Engineer: A phenylalanine on one of the target's strands touches a binder loop and a binder helix at once. What protein is this?

Analyst: A SET domain-containing protein-lysine N-methyltransferase from a Gammaproteobacteria bacterium. Every structure and outcome here is a computed prediction, untested by experiment.

Engineer: The target sequence is: MLPPRFRSGRHPMARSHPGVSVRKAQYGKGLFATRRFRKGQQIGEISGRIIHDPDYGSDYCIEMGPGGSMEPSAPWRYLNHACEPNCQLFSLHDDDDCPPEDRTIVLEAIRNVQPDAQLTIDYEWSAENAIPCGCGGPNCRGWVVAADELHLIEP

The starting minibinder, our first parent sequence, is: GMGPRAKEVTEEEYEELFKIAVEKAKTLSEEELREFFYRYFKERGYSAAVAEVEFKRFLRDYKEYLAAQ

Predicted starting complex, target first:
Amino acid sequence: MLPPRFRSGRHPMARSHPGVSVRKAQYGKGLFATRRFRKGQQIGEISGRIIHDPDYGSDYCIEMGPGGSMEPSAPWRYLNHACEPNCQLFSLHDDDDCPPEDRTIVLEAIRNVQPDAQLTIDYEWSAENAIPCGCGGPNCRGWVVAADELHLIEP
Amino acid sequence: GMGPRAKEVTEEEYEELFKIAVEKAKTLSEEELREFFYRYFKERGYSAAVAEVEFKRFLRDYKEYLAAQ
């Protein structure tokens, strides 16, 4: 049994979201796996602040049904886009009337992820909000945009 | 456009599923029905966690449906 002094040396603020870390990426920071995840494995639940203002503008807000969105906190706010991502966000809610505060957003691996790989999702932005994509994948769409809206972007 | 999108089950999708699940519940055990929900959602690109949530939602709604018959 370890003395209490050894146990109290761990600070809760260093808080870890087991299995992930924030590191430098090509365009700022990204979220990286620190262990292996298999396809279908949940990586974590997205934390953040619920926003009820429909005019709140942020590139990182996740839609939380009628009446709200969520501004993700660290480390999840550092999830970057890739056109062929290794992860996906899923919304878990009981019914249509579930308030934003009771909805859960989970991050799940949609293919096998090795340690030190960057975790990425497809942002699926609308064409009117699309920006050039620098994900670098072999099948990059050229834009941060939902695949079914790519045709709306004129050459 | 908002930020990153999470895949979610809409009310329209659930209402369609409810009709199907009511018919299957007439002949399937609870465990067989759960397996149906897992297949149904996997085929549509959802996680197993979504399938479990929707299955539990169905069980609650189905109980109310039967009480109203």

How do they meet?

Analyst: The binder's N-terminal loop runs along the target's L89 to S91, making backbone hydrogen bonds. Its third helix covers the target's F90, that phenylalanine, and L92.

Engineer: The binder's G3 pairs its backbone with the target's C61. Does G3A strengthen binding?

Analyst: No, predicted binding gets weaker, and no reliable pose emerges. The loop may need glycine's flexibility or small size here.

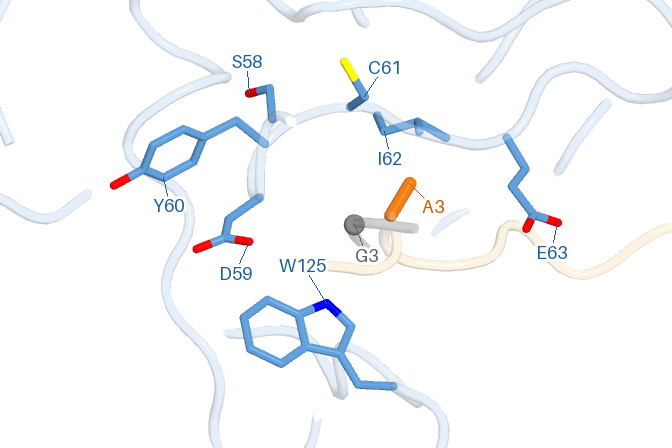
G3A near the target's Y60, C61 and W125, with the old side chain gray, the new one orange and target residues blue. Each close-up shows one of several predicted models, with close polar atoms joined by dashes; the discussion ignores those that don't recur across predictions.

Engineer: The binder's G1 grazes the target's N129. Is G1Y better, worse or the same?

Analyst: About the same in the prediction. The tyrosine rests against the target's G57, apparently too peripheral a contact to matter. Glycine stays.

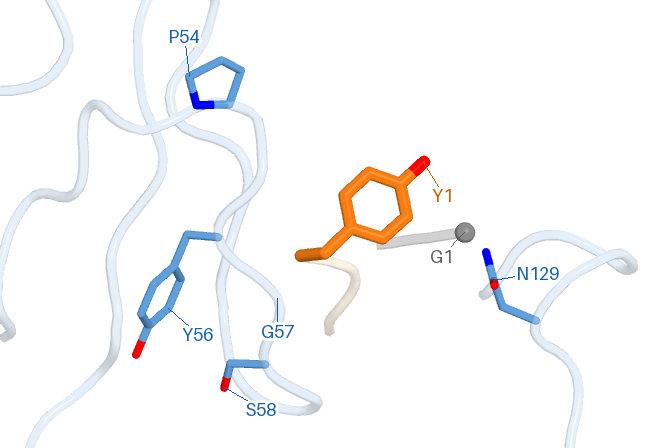
G1Y with the target's G57 and N129, the old binder overlaid on the new pose.

Engineer: The binder's S47 sits against the target's F90. Would S47W be preferred over the parent sequence?

Analyst: No, the parent sequence is predicted to bind far better. The variant has no dependable pose, perhaps because tryptophan is too bulky for this spot.

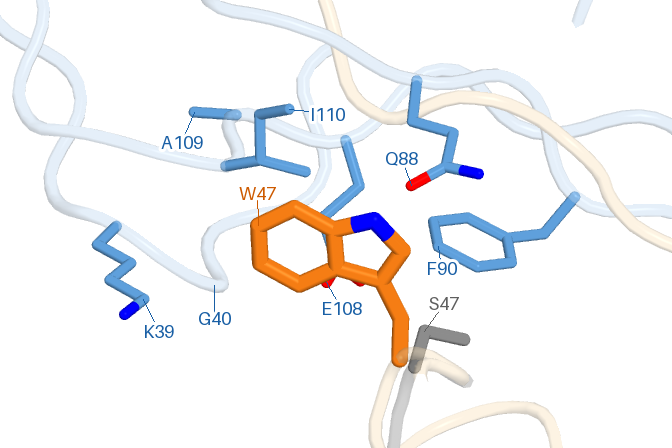
S47W overlaid on the earlier pose, with the target's Q88, F90 and E108.

Engineer: The binder's R60 only brushes the target's D94. Is R60L predicted to be the better binder?

Analyst: No, predicted worse. Leucine holds no lasting target contact. A positive charge probably helps near this acidic loop, even with little direct contact.

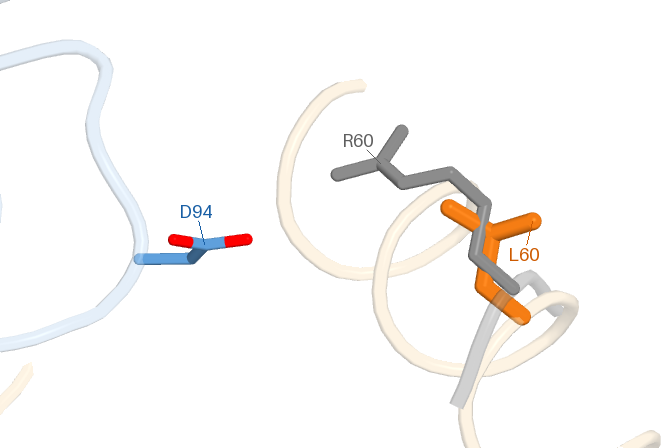
R60L with the target's D94.

Engineer: The binder's P4 lies against the target's Y60, I121 and Y123. Will the target be bound less tightly after P4K?

Analyst: No, more tightly, as modelled. Lysine packs against the target's Y60, I62 and Y123, hydrogen-bonds to the Y60 backbone, and pairs its own backbone with C61 and E63. The binder's R5 also gains a salt bridge to the target's E149. Lysine's long chain likely suits the aromatic surroundings, and it offers a backbone NH that proline lacks. P4K joins the parent sequence.

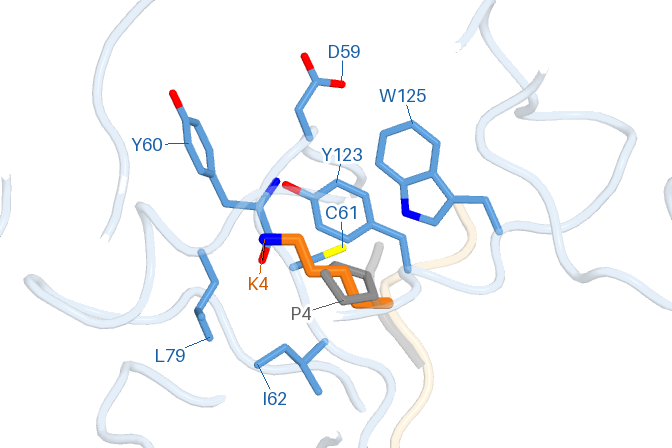
P4K with the target's Y60, C61, I62 and Y123.

Engineer: The binder's E11 touches the target's D96, putting two negative charges together. Does E11R strengthen binding?

Analyst: Yes, it is predicted to. Arginine forms salt bridges with the target's D96 and D97, and the binder's R57 gains one with D96. Turning repulsion into attraction is the likely reason. This replacement is carried forward too.

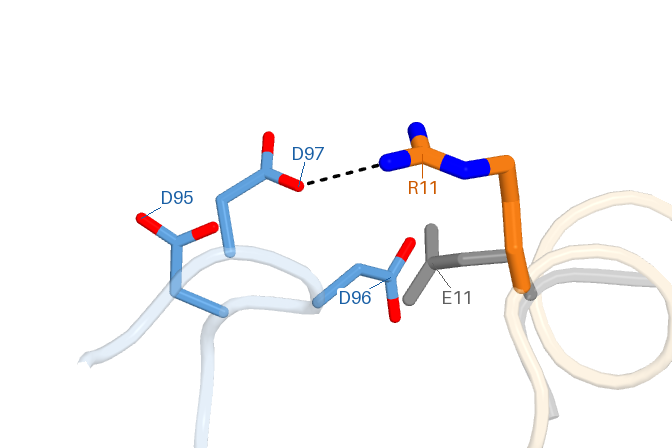
E11R with the target's D95, D96 and D97.

Engineer: Back to the binder's S47, against the target's F90. Is S47G better, worse or the same?

Analyst: Far worse, by prediction. Glycine's backbone hydrogen-bonds to the target's E108, but the F90 contact goes, as does packing of the binder's A6, A49 and V53 on the target's I105, L92 and D94. With tryptophan also unfavorable, this position seems to need a small side chain that steadies the start of the helix.

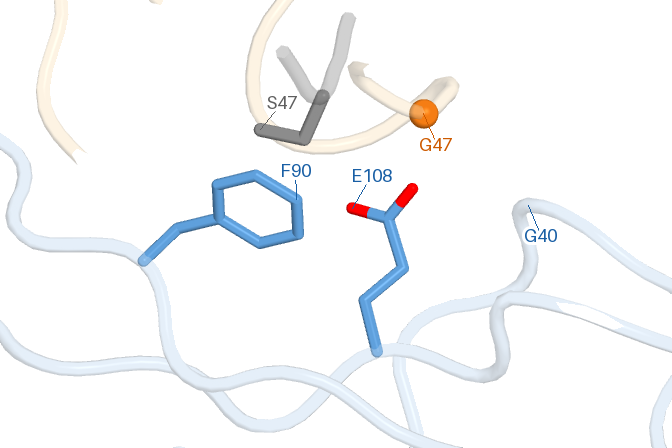
S47G with the target's F90 and E108.

Engineer: The binder's R5 hydrogen-bonds to the backbone of the target's Y123 and E124 and forms a salt bridge with E149. Would R5M be preferred?

Analyst: No, the parent sequence is expected to bind far better, and the variant cannot be placed with confidence. Methionine is long but uncharged, so arginine's polar tip probably anchors the loop.

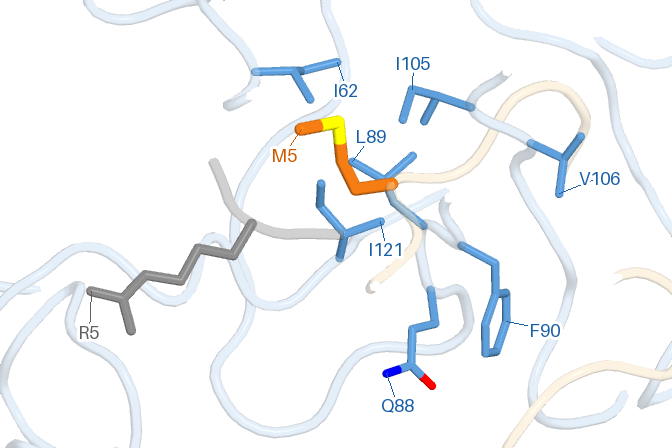
R5M overlaid on the earlier pose, with the target's I62, L89, F90 and I121.

Engineer: The binder's K7 lies on the target's Q88 and F90 and pairs its backbone with L89 and S91. Is K7M predicted to be the better binder?

Analyst: No, predicted comparable. Methionine keeps all those contacts, suggesting the charge is dispensable. Lysine stays.

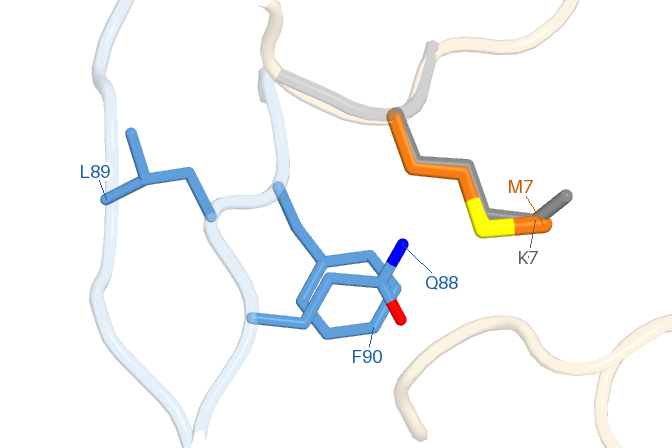
K7M with the target's Q88, L89 and F90.

Engineer: The binder's Y46 makes glancing contact with the target's F90. Will the target be bound less tightly after Y46I?

Analyst: Yes, less tightly in the prediction. Isoleucine does pack against F90, but other contacts shift: the binder's A6 leaves the target's I105, and its E8 trades a salt bridge with the target's R103 for a hydrogen bond to H93, nearing the like-charged D96. Those shifts may outweigh the local gain.

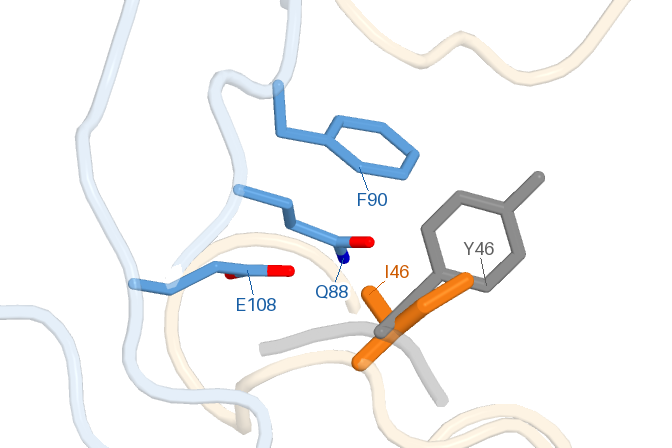
Y46I with the target's Q88, F90 and E108, the old binder overlaid on the new pose.

Engineer: The next round revisits the binder's K7, on the target's Q88 and F90. Does K7T strengthen binding?

Analyst: No, predicted binding gets far weaker, with no trustworthy pose. Since methionine is tolerated, lost charge is an unlikely cause. Short, branched threonine may cover those residues poorly.

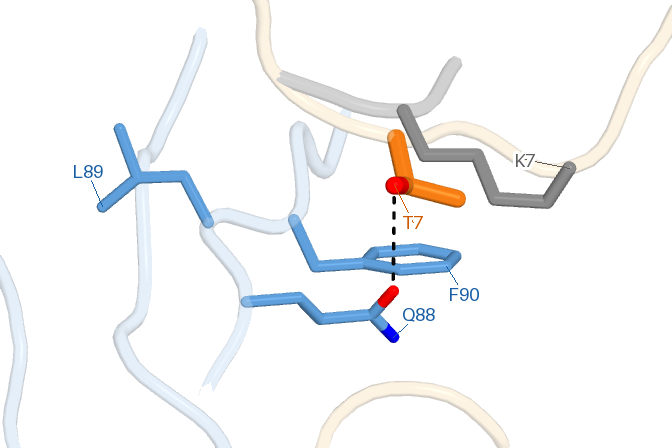
K7T with the target's Q88, L89 and F90.

Engineer: The binder's E8 rests on the target's H93 and forms a salt bridge with R103. Is E8Q better, worse or the same?

Analyst: Predicted worse. Glutamine still touches H93 but offers R103 only a hydrogen bond. The shape is nearly unchanged, so the charge appears to matter.

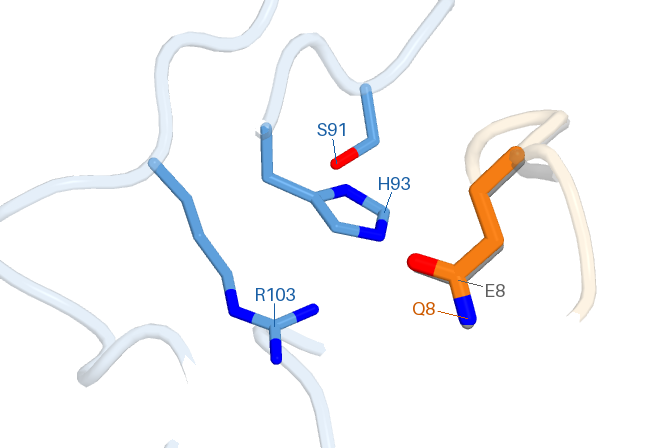
E8Q with the target's S91, H93 and R103.

Engineer: Would E8F, at that same position by the target's H93 and R103, be preferred?

Analyst: No, the parent sequence is modelled as binding better. The ring turns to the target's G65, P66 and S91, while the binder's K4 and A6 rearrange their contacts. As with glutamine, the missing salt bridge is the likely cost.

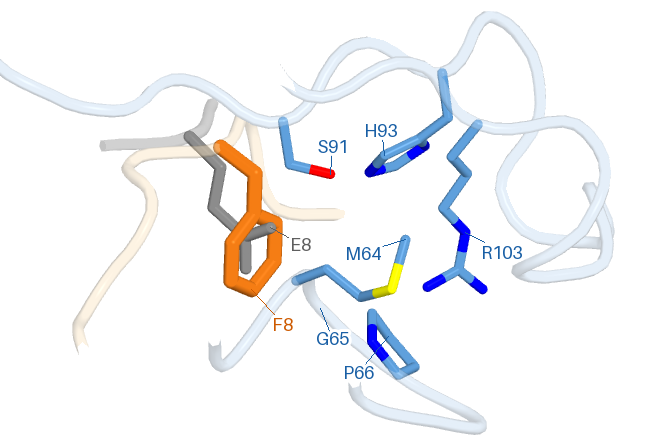
E8F with the target's G65, P66, H93 and R103.

Engineer: The binder's M2 now touches the target's G57. Is M2P predicted to be the better binder?

Analyst: No, predicted comparable. Proline settles against the target's W125 and N129, while the binder's G1 loses a hydrogen bond to the target's S126. The tip of the chain seems forgiving, and methionine stays.

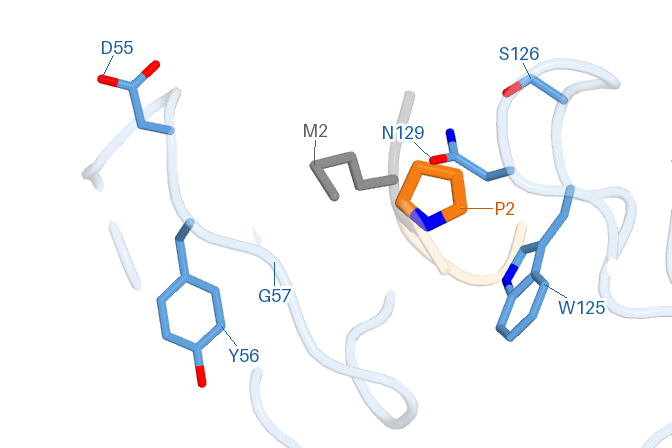
M2P with the target's G57, W125, S126 and N129.

Engineer: The binder's E54 just reaches the target's H93. Will the target be bound less tightly after E54Q?

Analyst: No, it is predicted to be bound more tightly. Glutamine hydrogen-bonds to the H93 backbone, and the backbone of the binder's V9 gains a bond to H93, though a few contacts near the N-terminus lapse. The amide can donate a hydrogen bond where glutamate cannot, and removing a negative charge near the acidic loop probably helps. E54Q enters the parent sequence.

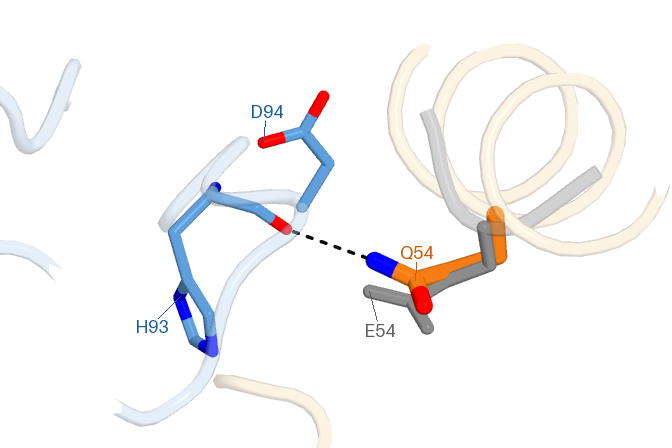
E54Q with the target's H93 and D94.

Engineer: The binder's K7 still lies on the target's Q88 and F90. Does K7Y strengthen binding?

Analyst: No, computed binding gets weaker. Tyrosine keeps lysine's contacts and adds a hydrogen bond to the target's E124, but the binder's R5 trades its salt bridge with the target's E63 for one with E124, and its A6 leaves the target's F90. The contacts don't clearly explain the drop, though this position may favor long, unbranched chains.

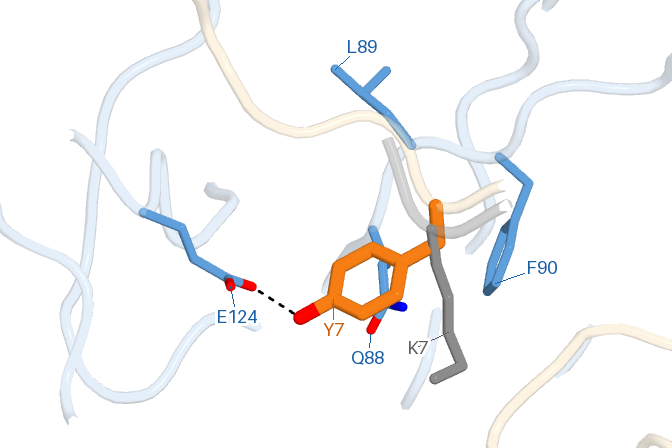
K7Y with the target's Q88, F90 and E124.

Engineer: Which design comes out best overall?

Analyst: The one carrying P4K, E11R and E54Q, predicted to bind far better than the start, with a confidently modelled interface.

Its sequence is: GMGKRAKEVTREEYEELFKIAVEKAKTLSEEELREFFYRYFKERGYSAAVAEVQFKRFLRDYKEYLAAQ

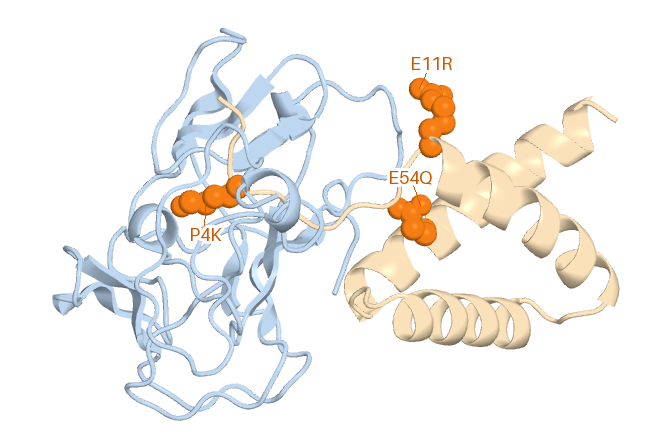
The final complex, with the target pale blue, the binder pale orange and the side chains that differ from the start as orange spheres.

Engineer: So what does this target want from a binder?

Analyst: The predictions favor an extended binder loop paired with the target's backbone. It carries glycine at position 3, lysine at 4 among the target's Y60, I62 and Y123, arginine at 5 near E63 and E149, lysine or methionine at 7 over F90, and glutamate at 8 facing R103. Positions 1 and 2 look tolerant.

Further along the binder, they favor Y46 and the small S47 beside the target's F90, with A49, V50 and V53 covering L92, though those three are not varied. Toward the target's H93 and acidic D94 to D97, they favor glutamine at binder position 54 and arginines at 11, 57 and 60, with 57 also unvaried.

They disfavor negative charge facing that acidic loop, loss of charge at binder positions 5, 8 or 60, alanine at 3, threonine or tyrosine at 7, isoleucine at 46, and either tryptophan or glycine at 47.